# A nanobody interface with a cyanobacterial CARD domain-containing protein

The starting design is a 123-residue nanobody set against a helical face of a CARD domain-containing protein from Cyanobacteriota. All structures and changes in binding described here come from computation, not experiment.

Target sequence, possibly a single domain of the protein: MNASTLRQLWSLIEDTHTNILLEVNDAELIQQLLRRLENQKLISSEEMKVIRAYISSRLPLIRDLAMLRRGCT

Starting nanobody: EVQLVESGGGLVQPGGSLRLSCAASGFTLEDYHMSWVRQAPGKGLEWIGVIIPEGFAFYNPSLKSLVTISRDNSKNTLYLQMNSLRAEDTATYYCARGGPSIASLLNRRGGIWGQGTTVTVSS

Numbering runs sequentially along each chain, not by an antibody scheme, and residues belong to the nanobody unless marked as the target's. In the CDR2 loop, Ile52, Phe56 and Phe58 gather around target Trp10, while Glu54 reaches target Tyr54 and Arg58. From CDR3, Pro100 rests on target Pro60, and Ile102 meets target Asp64 and Leu68. The framework residues Trp47 and Pro61 also lie against target Leu68. Each mutant is made from, and compared with, the parent sequence, meaning the best design up to that point.

## The surface around target Arg58 and Pro60

Changing proline 100 to isoleucine in CDR3 gives a poorer predicted binder. The proline sits against target Pro60, whereas isoleucine only grazes target Ser57, Leu61 and Asp64. A snug contact is exchanged for loose ones, and the loop may also miss the rigidity of the proline ring.

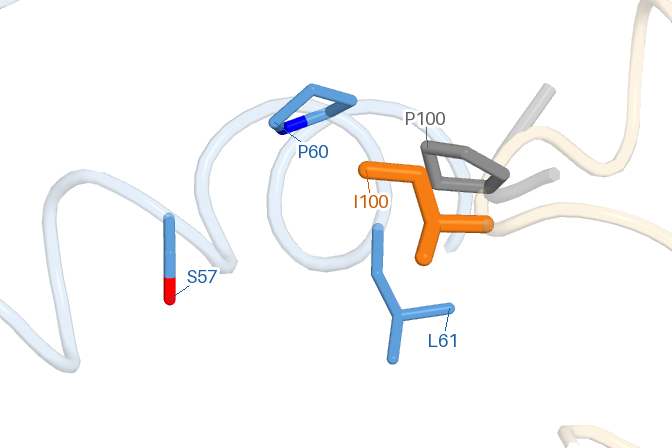
Proline 100 to isoleucine near target Ser57, Pro60 and Leu61, with the old side chain gray, the new one orange and target residues blue. Each close-up shows one of several predicted models, with close polar atoms joined by dashes; the description keeps to bonds found in a majority of the models.

With glutamate 54 changed to arginine in CDR2, the mutant ranks far lower. The glutamate lies against target Leu6 and Tyr54, hydrogen-bonds to that tyrosine and forms a salt bridge with target Arg58. The mutant cannot be placed reliably on the target, plausibly because a positive charge now stands where a negative one was paired.

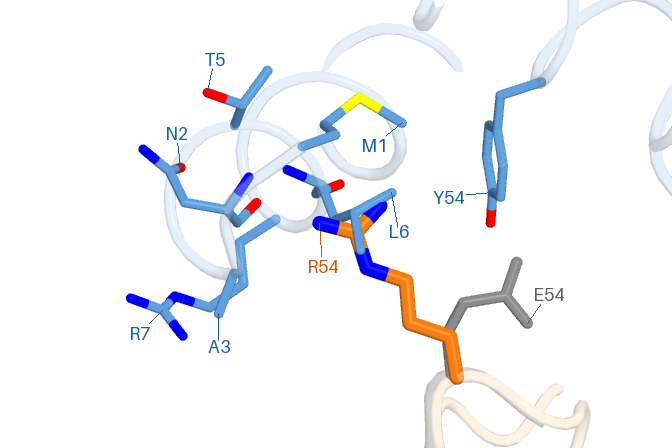
Glutamate 54 to arginine, overlaid on the parent pose, with target residues including Leu6, Arg7 and Tyr54.

Substitution of glutamate 54 to methionine is predicted to be very harmful. Again no dependable binding geometry emerges. Methionine brings no charge repulsion and could in principle keep the nonpolar contacts, so the result suggests that the carboxylate itself matters, through its salt bridge and hydrogen bond.

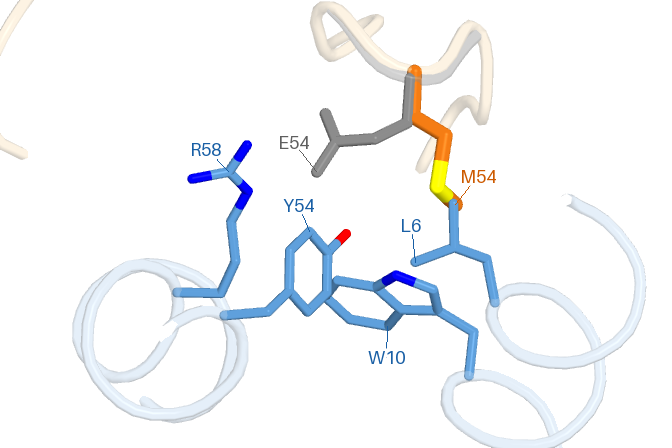
Glutamate 54 to methionine, overlaid on the parent pose, beside target Leu6, Trp10, Tyr54 and Arg58.

## The CDR2 aromatics and the adjoining CDR3 loop

Changing phenylalanine 58 to serine in CDR2 is predicted to be harmless, leaving the rank about the same. The ring's contacts with target Trp10, Leu61 and Leu65 give way to a hydrogen bond with target Glu14. Phe56 leaves target Leu6 and Arg7 and touches that glutamate, Lys64 forms a salt bridge to it, and Pro61 gains target Arg69. These new interactions may offset the missing ring, but the substitution is not carried forward.

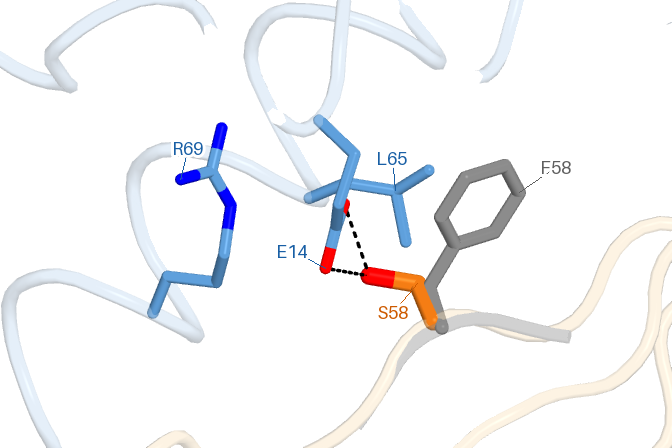
Phenylalanine 58 to serine, with the parent overlaid on the new pose, near target Glu14, Leu65 and Arg69.

The mutant taking phenylalanine 56 to tryptophan, also in CDR2, ranks lower. Both rings lie against target Leu6, Arg7 and Trp10, so the contacts do not explain the difference. The larger indole may simply fit this site less comfortably.

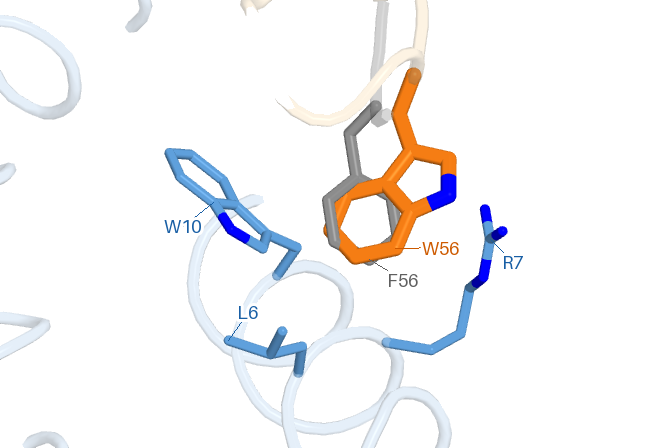
Phenylalanine 56 to tryptophan against target Leu6, Arg7 and Trp10.

Combining phenylalanine 56 to tryptophan with isoleucine 102 to glycine in CDR3 yields a poorer predicted binder. Tryptophan keeps target Arg7 and Trp10 but loses target Leu6. Ile102 touches target Leu68 and makes a backbone hydrogen bond to target Asp64, whereas glycine merely brushes the aspartate. Lys64 gains a salt bridge with target Glu14. Because the tryptophan is unfavorable alone, the glycine's share is uncertain.

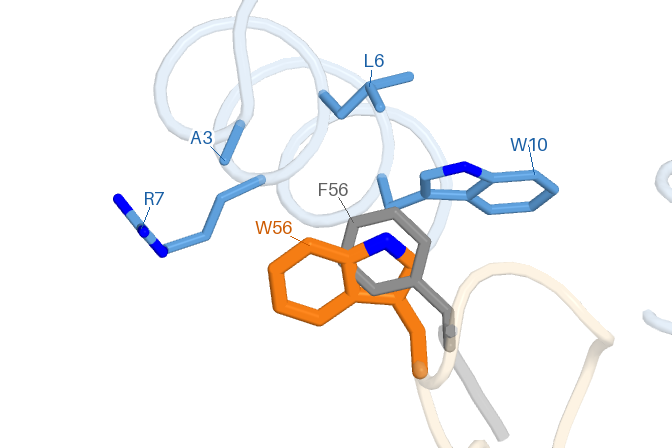
Phenylalanine 56 to tryptophan in the double mutant, with target Ala3, Leu6, Arg7 and Trp10.

Substitution of glycine 99 to aspartate in CDR3 is predicted to be helpful, and it joins the parent sequence. Neither residue makes a lasting contact with the target, although Pro61 now reaches target Arg69. The contacts offer no direct explanation; replacing a flexible glycine might steady the loop.

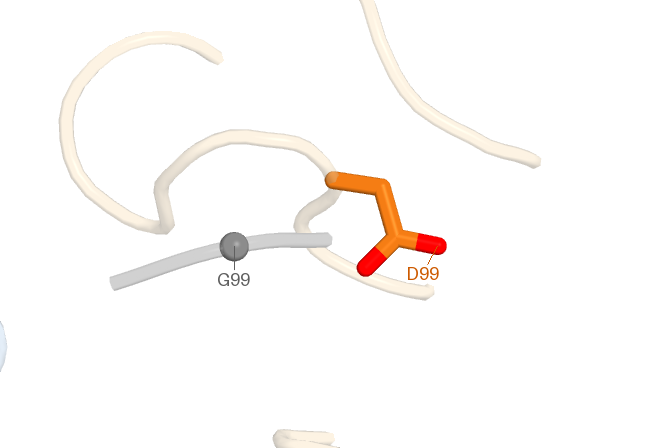
Glycine 99 to aspartate, with the parent overlaid on the new pose and no target residue near enough to draw.

When phenylalanine 58 to valine is paired with isoleucine 102 to tyrosine, the mutant ranks far lower. In the new parent sequence Phe58 touches target Trp10, Glu14 and Leu65, and valine retains only the leucine. Tyrosine stays on target Leu68 but lacks the backbone hydrogen bond to target Asp64. Elsewhere Ile52 loses target Leu61 and Leu105 gains target Leu68. Both substituted sites give up interactions, and neither can be assigned the whole cost.

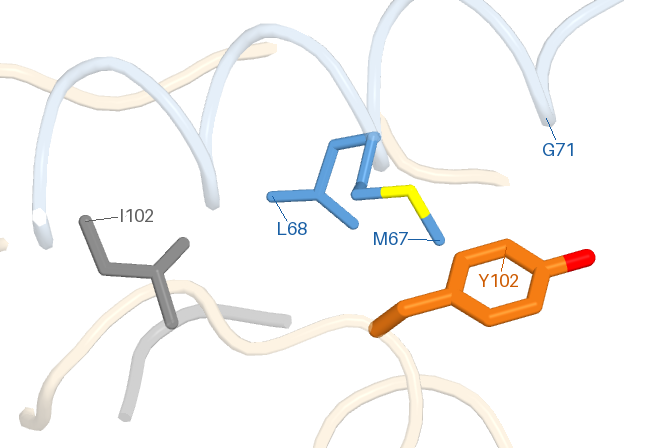
Isoleucine 102 to tyrosine, with the parent overlaid on the new pose, near target Met67, Leu68 and Gly71.

Changing phenylalanine 58 to arginine makes a much poorer predicted binder. The ring's contacts with target Trp10, Glu14 and Leu65 are replaced by no trustworthy arrangement, even though arginine could in principle pair with the glutamate. Since serine is tolerated here, the difficulty probably lies less in losing the ring than in fitting a long, charged side chain beside nonpolar residues.

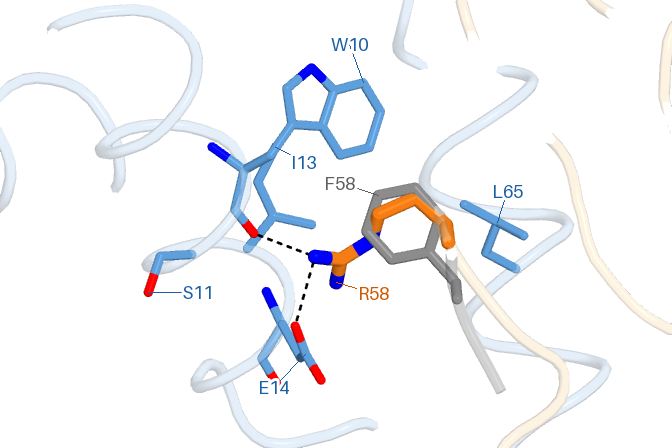
Phenylalanine 58 to arginine, with target residues including Trp10, Glu14 and Leu65.

Phenylalanine 56 to valine is predicted to be strongly harmful. Where the ring spans target Leu6, Arg7 and Trp10, valine holds no consistent contact. Hydrophobic character alone appears insufficient, as the short, branched side chain seems to lack the necessary reach.

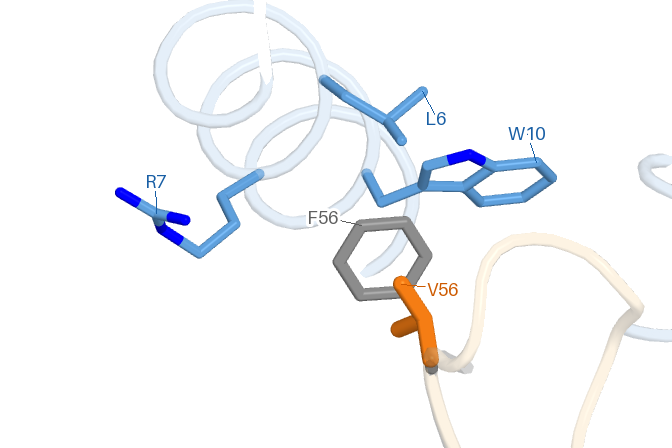
Phenylalanine 56 to valine beside target Leu6, Arg7 and Trp10.

The substitution of phenylalanine 56 to glutamate also ranks far below the parent sequence. The nanobody's position on the target becomes uncertain. Target Arg7 might seem a natural partner for an acid, but the site also includes target Leu6 and Trp10, and covering these with a carboxylate probably costs too much in lost hydration.

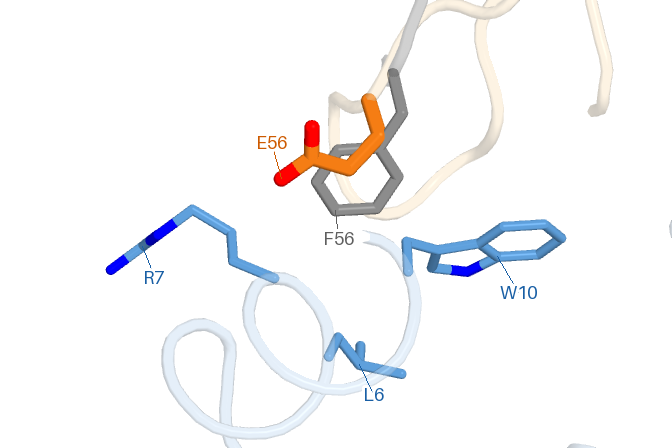
Phenylalanine 56 to glutamate beside target Leu6, Arg7 and Trp10.

## CDR3 along target Asp64 and Leu68

With isoleucine 102 changed to lysine, the mutant is a poorer predicted binder. Isoleucine provides contact with target Leu68 and the backbone hydrogen bond to target Asp64, while lysine only skims target Pro60 and Asp64. Framework Asn60 also loses target Cys72. No salt bridge forms with the aspartate, so the charge seems to offer little in return for the lost nonpolar contact.

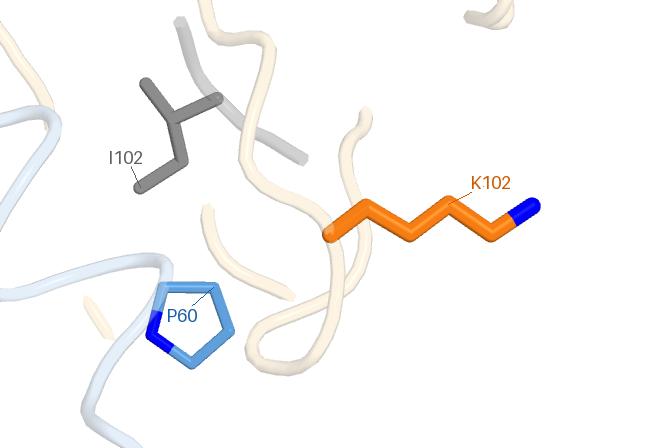
Isoleucine 102 to lysine, with the parent overlaid on the new pose, near target Pro60.

With alanine 103 changed to leucine, the mutant ranks higher and becomes the parent sequence. Alanine touches only target Asp64, whereas leucine keeps that contact and extends to target Met67 and Leu68. These lie about one helical turn further on, and covering their nonpolar side chains is the likely source of the gain.

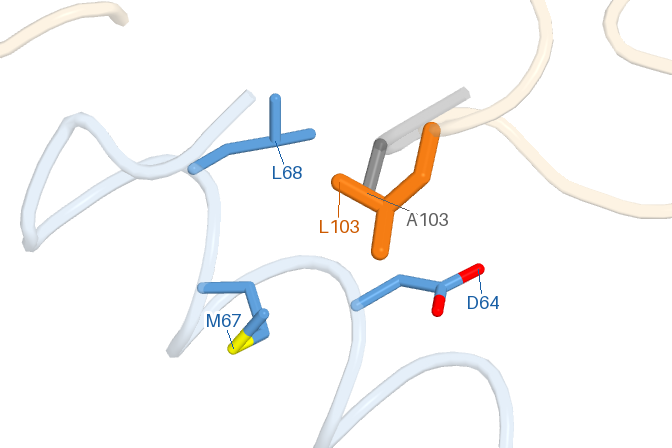
Alanine 103 to leucine against target Asp64, Met67 and Leu68.

Taking leucine 103 to phenylalanine is predicted to be harmful. The ring meets the same target residues, Asp64, Met67 and Leu68, but Leu106 loses target Leu68 and Phe58 loses target Glu14. Leucine may already fill the available space, so that a bulkier, stiffer group disturbs other contacts without adding its own.

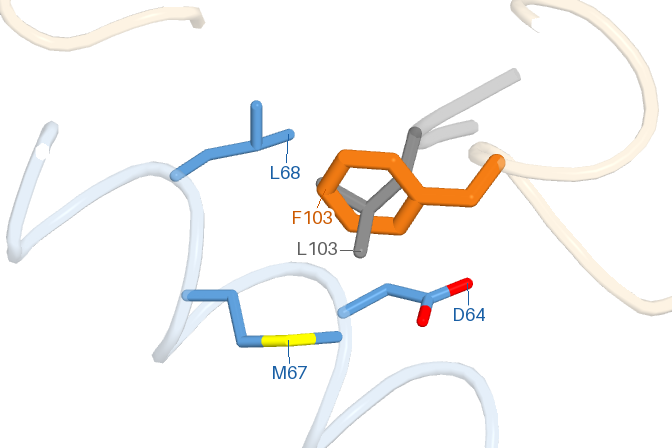
Leucine 103 to phenylalanine against target Asp64, Met67 and Leu68.

Further along CDR3, leucine 106 to threonine produces a far poorer predicted binder. Leucine leans on target Leu68, but threonine has no persistent partner, and the nanobody shifts on the target. Trp47, Ile102 and Leu103 lose target Leu65, Leu68 and Asp64, respectively, while Pro100 gains target Leu61 and Lys64 bridges to target Glu14. Such widespread change suggests that Leu106 helps support the shape of the binding surface.

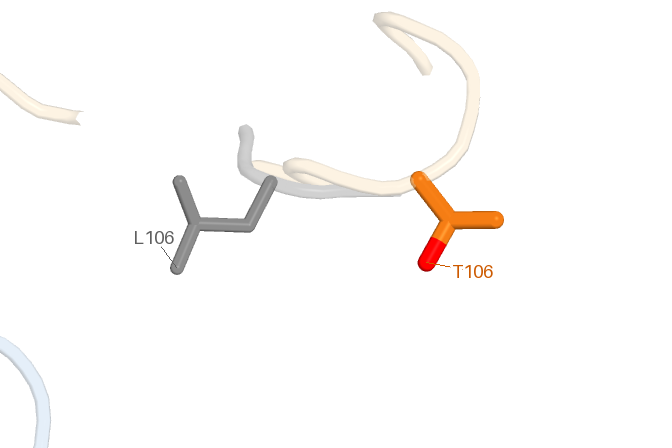
Leucine 106 to threonine, with the parent overlaid on the new pose and no target residue within drawing range.

## CDR1 and CDR2 around target Trp10 and Leu61

Changing isoleucine 52 to leucine in CDR2 lowers the design's rank. Both isomers contact target Trp10 and Leu61, leaving the result unexplained by contacts alone. Isoleucine branches closer to the backbone, which may suit the local packing better.

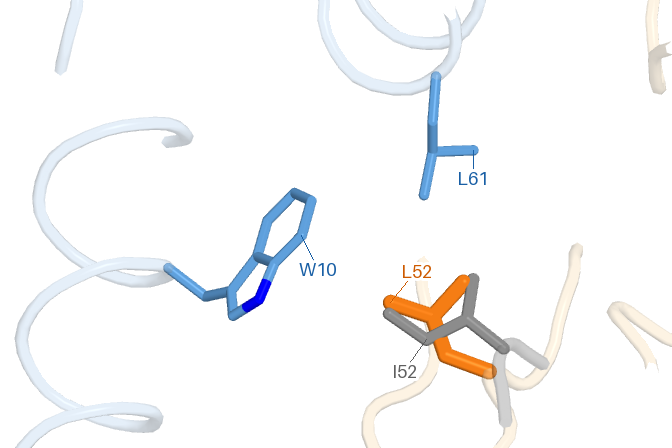
Isoleucine 52 to leucine beside target Trp10 and Leu61.

Together, phenylalanine 56 to aspartate and leucine 103 to phenylalanine are predicted to be very harmful. In the parent sequence, Phe56 covers target Leu6, Arg7 and Trp10, and Leu103 covers target Asp64, Met67 and Leu68; the mutant has no reliable placement. Phe103 is unfavorable alone, and the earlier glutamate at position 56 suggests that aspartate adds to the damage, although it is not tested separately.

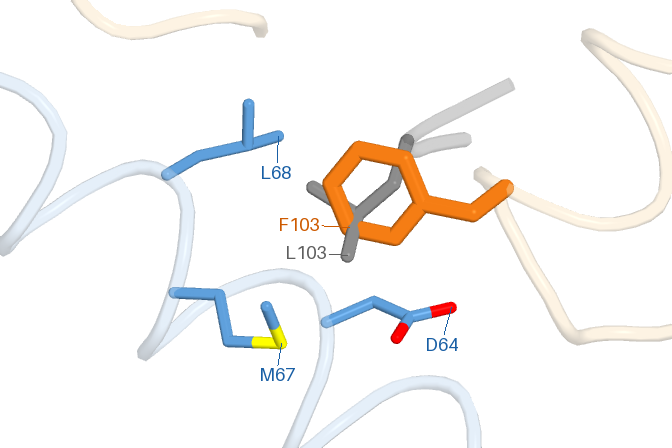
Leucine 103 to phenylalanine in the double mutant, with target Asp64, Met67 and Leu68.

Histidine 33 to aspartate in CDR1, combined with proline 53 to valine in CDR2, gives a better predicted binder, and both substitutions are kept. His33 rests against target Leu61, whereas Asp33 forms a salt bridge with target Arg58, which is also the partner of Glu54. Pro53 has no stable contact, and Val53 only brushes the same arginine. The added charge pair is an attractive explanation, but the two effects cannot be separated. Leu106 loses target Leu68 here, suggesting that this particular contact is dispensable.

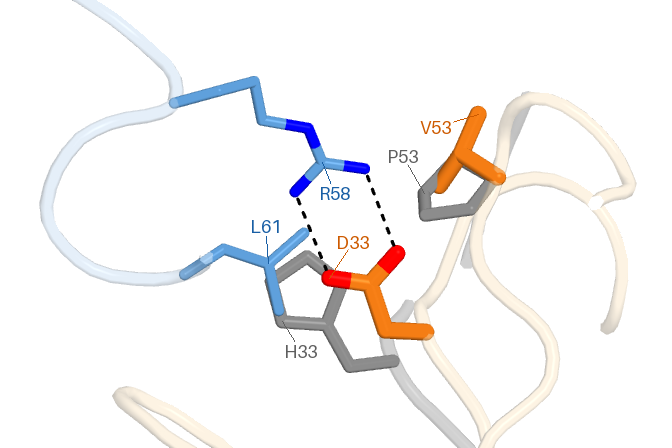
Histidine 33 to aspartate and proline 53 to valine, near target Arg58 and Leu61.

The mutant taking phenylalanine 56 to tyrosine ranks far lower. Tyrosine still meets target Leu6, Arg7 and Trp10. Elsewhere Ser101 gains a backbone hydrogen bond to target Asp64, while Asn60 loses target Cys72 and Leu103 loses target Leu68. The local contacts do not account for so large a drop, though the added hydroxyl may be poorly accommodated in a closely fitted site.

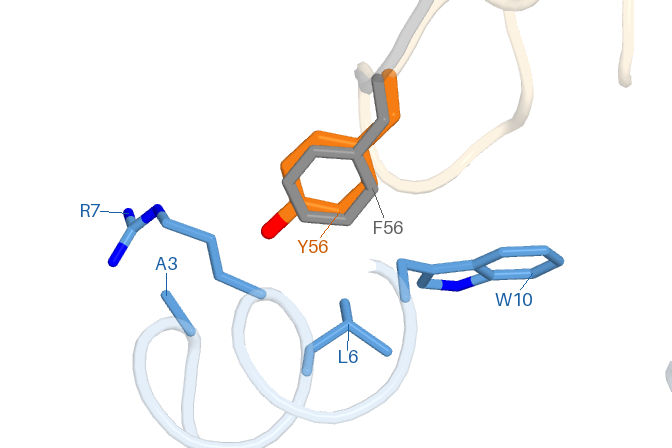
Phenylalanine 56 to tyrosine, with target Ala3, Leu6, Arg7 and Trp10.

## The interface as a whole

The best design carries histidine 33 to aspartate, proline 53 to valine, glycine 99 to aspartate and alanine 103 to leucine. It is a far better predicted binder than the starting nanobody, and its interface is modelled with confidence.

Its sequence is: EVQLVESGGGLVQPGGSLRLSCAASGFTLEDYDMSWVRQAPGKGLEWIGVIIVEGFAFYNPSLKSLVTISRDNSKNTLYLQMNSLRAEDTATYYCARGDPSILSLLNRRGGIWGQGTTVTVSS

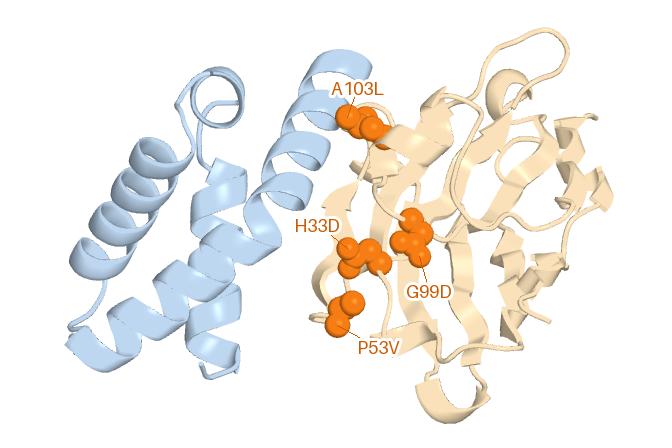
The whole final complex, with the target pale blue, the nanobody pale orange and the side chains that differ from the start as orange spheres.

The predictions favor a binder that offers acidic side chains to target Arg58 and closely fitted nonpolar ones to the surfaces around target Trp10 and Leu68. At the arginine, they favor keeping Glu54, which also hydrogen-bonds to target Tyr54, and adding Asp33 together with Val53. Around target Trp10, they prefer isoleucine to leucine at position 52, and phenylalanine to every alternative tried at 56. Position 58 has some freedom, accepting either phenylalanine or a serine that hydrogen-bonds to target Glu14.

Around target Leu68, the preference is for medium-sized aliphatic residues: Ile102 and Leu103 in direct contact, with Leu106 probably in support. Asp99 is favored despite having no steady target partner. The framework completes the modelled interface, with Trp47 on target Leu65 and Leu68, Asn60 on target Cys72, Pro61 on target Arg69 and Lys64 paired with target Glu14.

The predictions disfavor removing the acid at position 54, altering the ring at 56, enlarging Leu103 to phenylalanine, and exchanging Pro100 for isoleucine or Leu106 for threonine. They also argue against trading a fitted hydrophobic residue at 56, 58 or 102 for a charged one merely because an opposite charge lies nearby on the target.